Substitutions in a minibinder against a retrotransposon gag domain

The target was a retrotransposon gag domain-containing protein from the gambiae species complex.

Target sequence: MMSSGTLCELLRKQYSPQVAVFRERTVFYNARQEPGESVTVWYGRLKKLSVDCRFGENLEAILLDKFVTGLRSGMIMDRLCEENEGLTLELALELAVNKECALKSEVAGAGAGLC

Starting binder sequence: SSSSESEDEENKELIKLLKESIKEFNKYIKALRKQIFETKSEIARQDMQNTISGYLSYIERYEKAIKLLQ

All structures and binding outcomes here were computed from a model of the interface, and none was measured.

The first design made the substitution Q35N in helix 1 of the binder, where the glutamine had rested against target Y29. According to the model, Q35N likely enhanced binding by a large margin. The asparagine stayed against Y29 and added hydrogen bonds to its backbone and to target N30 and R32. Being one methylene shorter probably put the amide in register with these partners. This design became the baseline, the best so far, on which further substitutions were made.

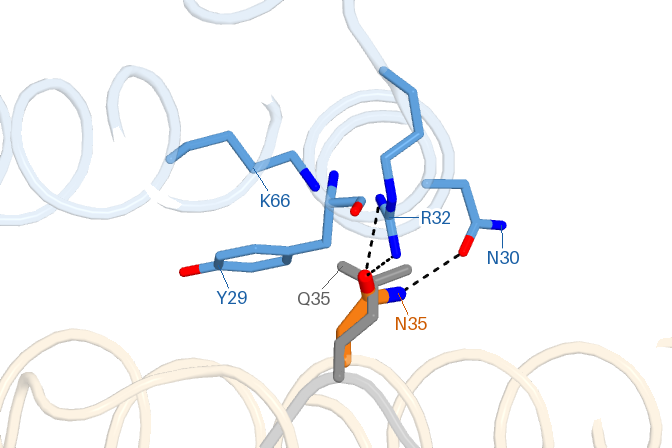
Q35N beside target Y29, N30 and R32, with the old side chain in gray, the new one in orange and target residues in blue. Each close-up shows one of several predicted models, with close polar atoms joined by dashes; a bond that most other predictions lack is treated as absent in the text.

Next came Y55F and L68I, both in helix 2. Y55 had lain against target F22 and hydrogen-bonded to T26 and the backbone of F22 and R23, while L68 had no lasting contact. With the pair, the modelled complex seemed more tightly bound, and both entered the baseline. F55 kept the contact with F22 without the hydrogen bonds, and I68 stayed off the target. The hydroxyl may not have repaid the cost of shedding its water, although neither substitution was tested alone.

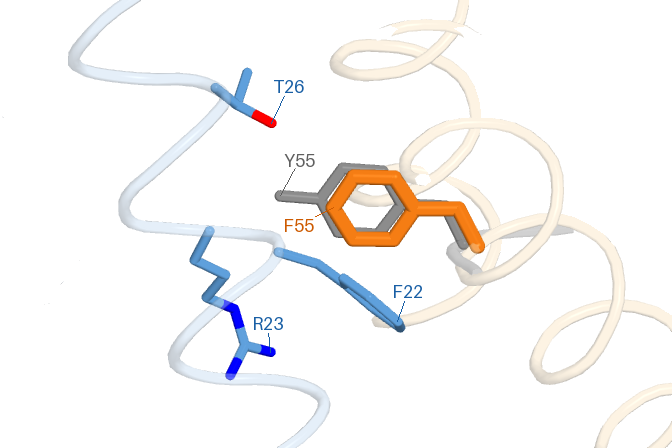
Y55F with target F22, R23 and T26.

In the loop between the binder's helices, K40F replaced a lysine that only grazed target D65. Here the substitution kept predicted binding about steady, and it was not retained. The ring settled against target V68 and T69, and the binder backbone at positions 40 and 41 gained hydrogen bonds to D65. These extra contacts brought no evident benefit.

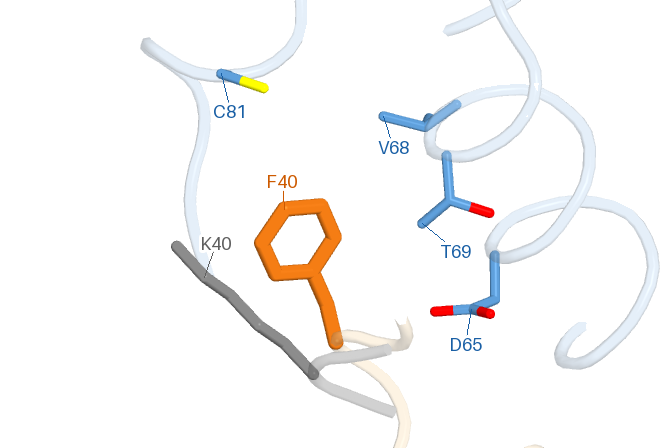
K40F with target D65, V68 and T69.

I43M and D47T together altered the start of helix 2. I43 had nestled against target N58, A61 and I62. D47 had formed a salt bridge with target R25 and a hydrogen bond to Y29, and also touched F55 and I62 of the target. The prediction for this pair was strongly unfavorable, so the baseline stood. M43 reached only N58, and T47 kept some packing but lost both polar interactions. Farther along, binder Y58 traded target F22 for K13. A neutral threonine cannot balance the arginine's charge, which plausibly hurt, but poorer packing at position 43 may have mattered too.

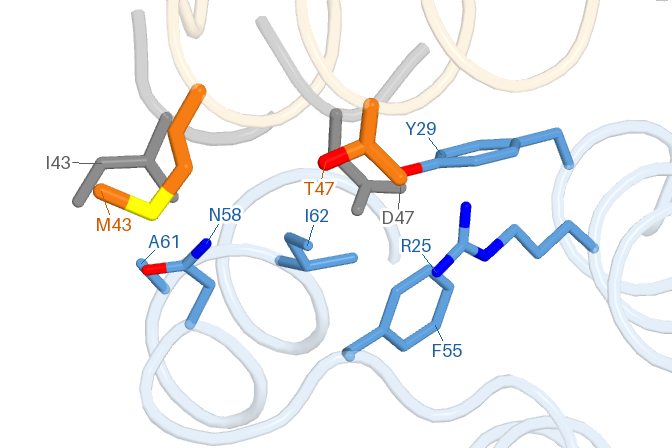
D47T and I43M with target R25, Y29, F55, N58, A61 and I62.

Another design combined Y28L in helix 1 with T39F in the loop. Y28 had leaned on target R23 and T26, and T39 had hydrogen-bonded to target D65. By the model's account, the pair likely diminished binding, and it was dropped. L28 touched only T26, while F39 lay against target Y29, D65 and K66. The loop backbone gained bonds to D65, but binder N35 lost its hold on Y29 and binder T51 its bond to target R25. The bulky ring may have crowded the asparagine away from Y29.

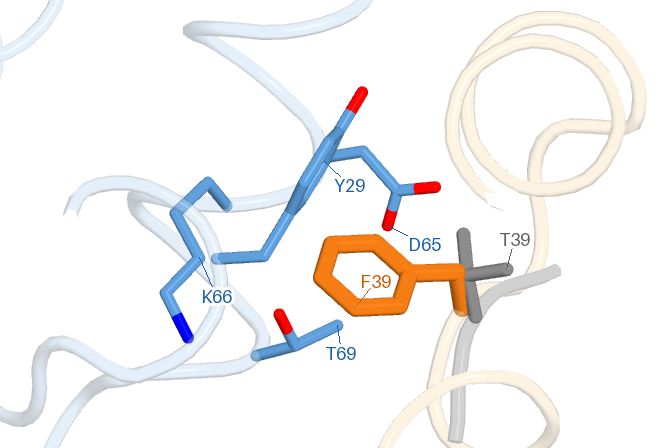
T39F among target Y29, D65, K66 and T69.

Y58R was then paired with K64E in helix 2. Y58 had hydrogen-bonded to target S16 and Q18 and covered V19 and F22, whereas K64 had no regular partner. With these substitutions, the predicted complex seemed far more loosely bound, and neither was kept. R58 lay along target K13 and V19, without the hydrogen bonds or the F22 contact, and E64 made no stable contact. Losing the tyrosine's interactions was a possible cause, but so was an indirect effect of reversing the charge at position 64.

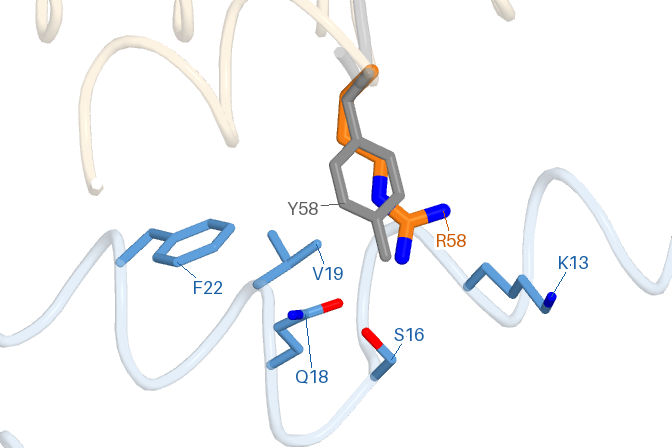
Y58R with target K13, S16, Q18, V19 and F22.

M48Y and F55E changed two helix 2 residues that faced aromatic rings, M48 against target Y29 and binder F55 against target F22. Here the substitutions lowered predicted binding sharply and were discarded. The model could not place the binder reliably, so there were no new contacts to interpret. A carboxylate would be costly to bury against F22, and a tyrosine might not fit at position 48, but both explanations remained conjecture.

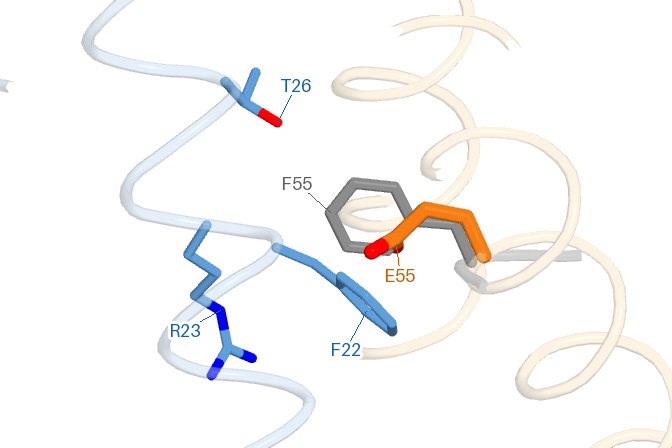
F55E superimposed on the earlier design's pose, with target F22, R23 and T26.

Y28M, on its own, replaced the helix 1 tyrosine lying against target R23 and T26. Its computed effect on binding was essentially neutral, and the baseline kept Y28. Methionine preserved both contacts, while binder Y58 and I68 picked up target K13 and M2, respectively. Position 28 apparently did not require an aromatic ring.

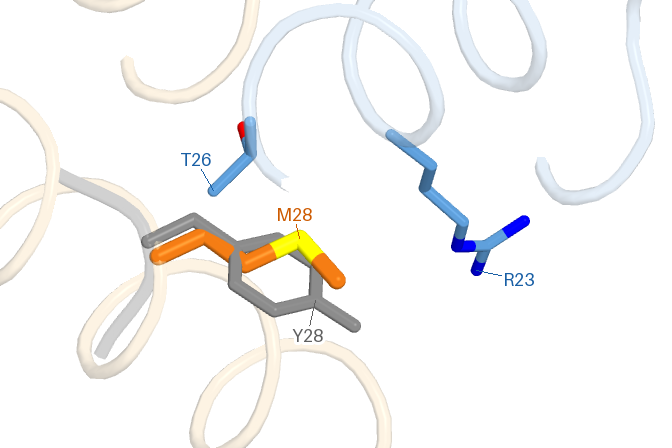
Y28M against target R23 and T26.

The next design joined N35Q to T39K. N35 had held its hydrogen bonds to target Y29, N30 and R32, and T39 its bond to D65. The model suggested that binding was likely diminished, so the baseline was unchanged. Q35 still bonded to the Y29 backbone and N30, but lost R32 and the packing against Y29. K39 formed a salt bridge with D65 and a hydrogen bond to target T69, yet sat near the positive charge of target K66. The earlier Q35N result pointed to the reversion as a cause, and left the lysine's net contribution uncertain.

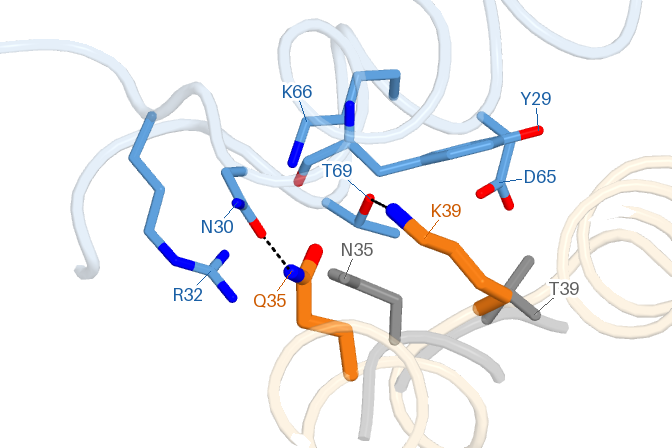
N35Q and T39K with target Y29, N30, R32, D65, K66 and T69.

E63K reversed the charge of a helix 2 residue that had no persistent contact with the target. With E63K, the modelled complex seemed about as tightly bound, and the change was not adopted. The lysine found no partner either, presumably because this position lay too far from the interface.

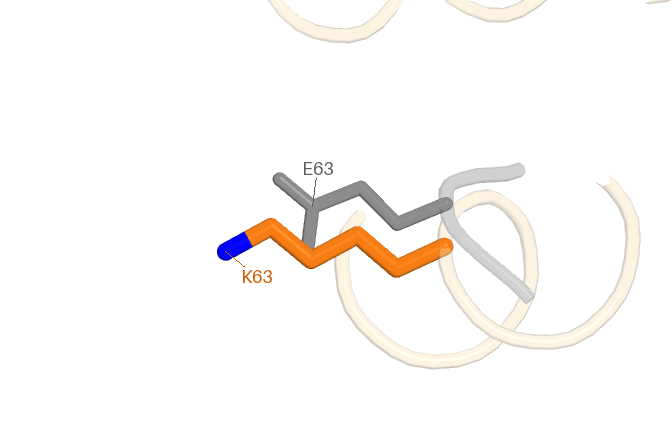
E63K, with no target residue near enough to be drawn.

Near the start of helix 1, D8Y replaced another residue without a settled target contact. Here the substitution held predicted binding roughly level, and D8 stayed. The tyrosine did not engage the target consistently, so its larger surface probably went unused.

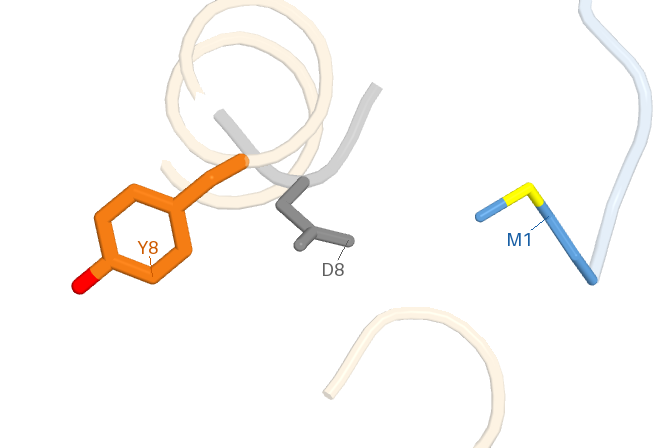
D8Y with target M1.

A31S and T39S placed serines in helix 1 and the loop. A31 had just brushed target N30, and T39 had hydrogen-bonded to target D65. The pair was predicted to be favorable for binding, and this design became the baseline. S31 formed a hydrogen bond to N30, S39 kept the one to D65, and the backbone of binder K40 and S41 also bonded to D65. Binder Y28 and L32 let go of target R23 and T26, respectively. The added hydroxyl at 31, a closer loop fit with the smaller residue at 39, or both could have explained the gain.

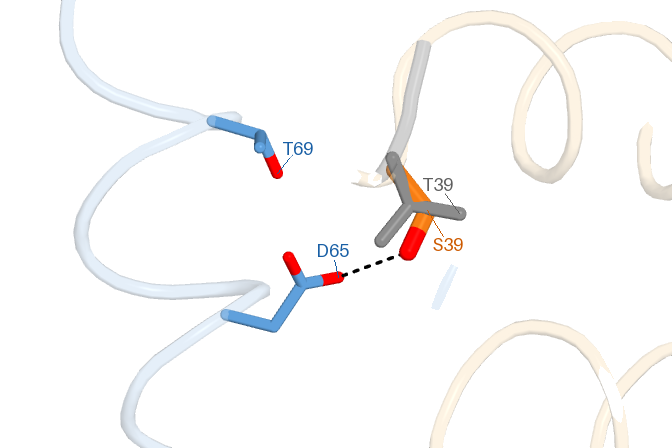
T39S with target D65 and T69.

On this baseline, K40F and Y58R were tried together. K40 had bonded to target D65 through its backbone, and Y58 had contacted target S16, Q18, V19 and F22. Judging from the model, the pair likely had little effect on binding, and it was not carried forward. F40 kept the backbone bond and spread over target L64, D65, V68 and T69. R58 lay against target K13 and V19 and hydrogen-bonded to S16 and the K13 backbone. Either the phenylalanine offset a cost of the arginine, or the arginine cost little in this setting.

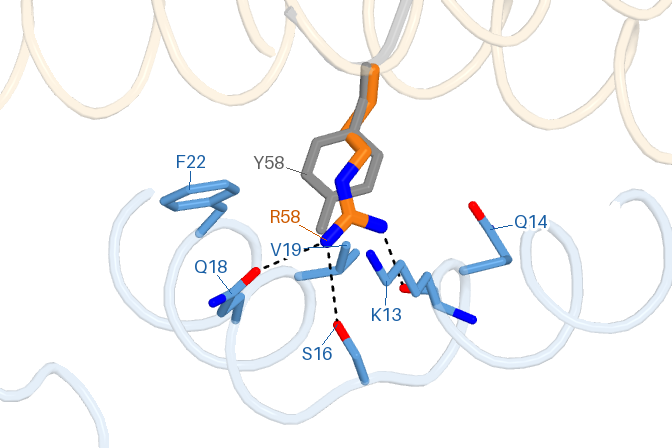
Y58R with target K13, Q14, S16, Q18, V19 and F22.

Y58R was also combined with I43A. The tyrosine had the same partners as before, and I43 had fitted against target N58, A61 and I62. With this pair, the computed complex seemed more loosely bound, and the baseline held. A43 reached only N58, while R58 again touched V19 and bonded to S16 and the K13 backbone. Since the arginine behaved much as in the preceding design, lost hydrophobic packing at 43 was a reasonable suspect, although F40 was also absent.

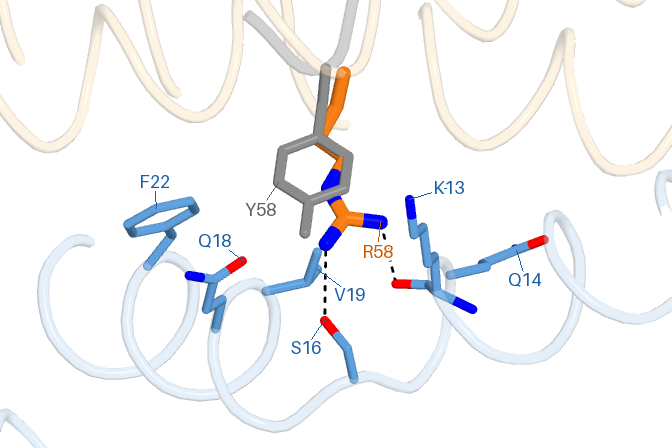
Y58R in the design carrying I43A, with target K13, S16, V19 and F22.

E10K and F25W changed helix 1, where E10 had touched target L7 and F25 had touched target V19. Here the substitutions left predicted binding about the same, and neither was taken up. K10 came away from the target, and W25 lay against target Q14 instead of V19. Other contacts shifted, with binder L18 gaining target L11 and binder L14 losing target L10, for example. Gains and losses may simply have cancelled.

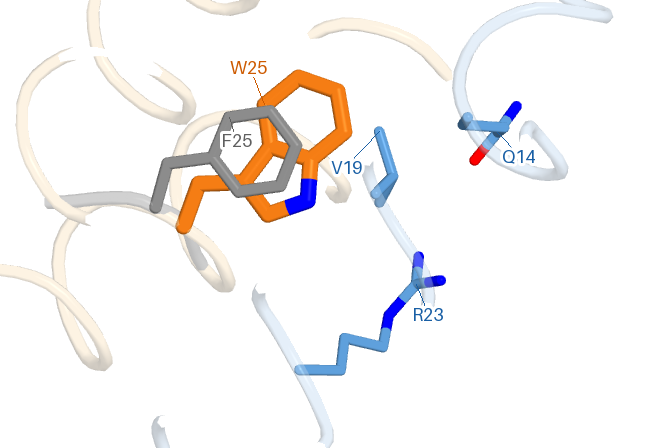
F25W with target Q14, V19 and R23.

E10W was paired with Y62R in helix 2. E10 had rested on target L7, and Y62 had only skimmed target K13 and Q14. The modelled effect on binding was strongly unfavorable, and the design was set aside. W10 met target S4, and R62 hydrogen-bonded to Q14, while binder S21 lost its own bond to Q14 and binder L69 lost target M2. The arginine may have displaced S21 and brought positive charge too near K13, but the contacts did not clearly explain so large a drop.

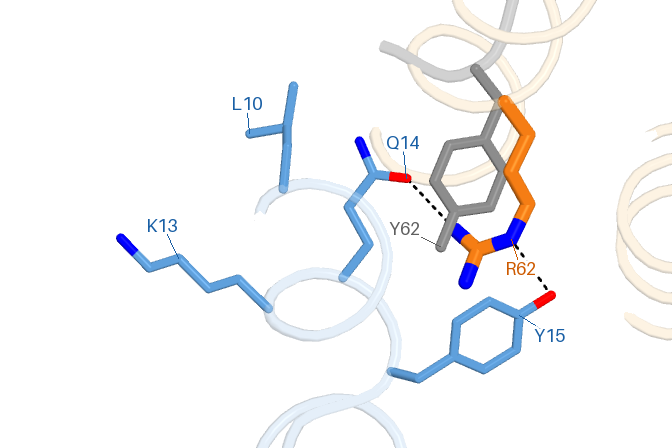
Y62R with target L10, K13, Q14 and Y15.

A44D and Y62F both fell in helix 2. A44 had sat directly against target D65, and Y62 at the edge of target K13 and Q14. On the model's reading, the pair likely diminished binding greatly, and it was rejected. D44 pressed against target Y29, I62 and D65, bringing two carboxylates together, and the backbone bonds from binder K40 and S41 to D65 disappeared. F62 had no lasting contact. Repulsion that unseated the loop was the likeliest explanation, though a cost from replacing Y62 could not be excluded.

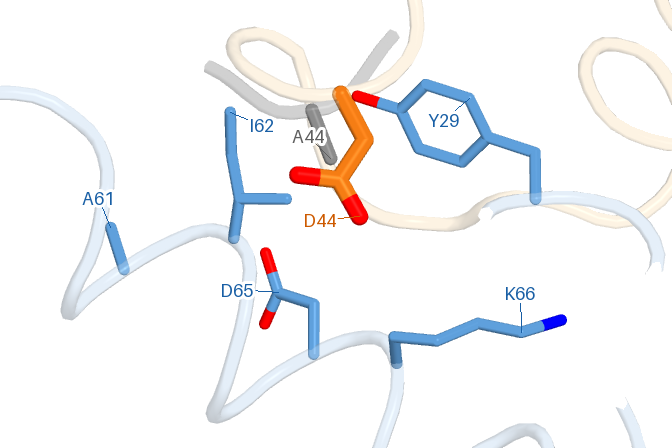
A44D among target Y29, A61, I62, D65 and K66.

The best design overall carried A31S, Q35N, T39S, Y55F and L68I. It was predicted to bind far better than the starting binder, and the model was confident of its interface.

Final binder sequence: SSSSESEDEENKELIKLLKESIKEFNKYIKSLRKNIFESKSEIARQDMQNTISGFLSYIERYEKAIKILQ

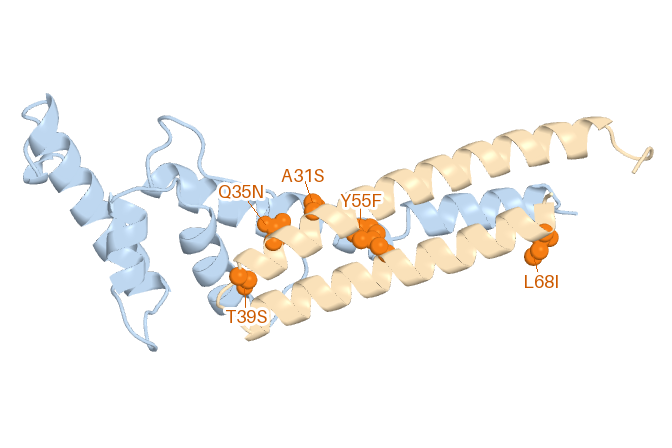
The whole final complex, with the target in pale blue, the binder in pale orange and the side chains that differ from the start as orange spheres.

The predictions favored short polar side chains facing target Y29, N30, R32 and D65. Asparagine at binder position 35 had the clearest support, as the only substitution to bring a gain when tested alone, while serines at 31 and 39 helped as a pair. In helix 2, the favored arrangement was a branched hydrophobic residue at 43 against target A61 and I62, a small uncharged one at 44, and aspartate at 47 opposite target R25. It continued with methionine at 48 on target Y29, phenylalanine at 55 on target F22, and tyrosines at 58 and 62. These helix 2 preferences all rested on paired substitutions and were less certain.

The same predictions argued against acidic residues beside target D65 or F22, against giving up the R25 salt bridge and, more tentatively, against large side chains at binder position 39. The changes tried at binder positions 8, 25, 40 and 63, like methionine at 28, were tolerated without benefit. What the model appeared to reward was well-placed hydrogen bonding around the end of helix 1 and the loop, with the packing along helix 2 left intact.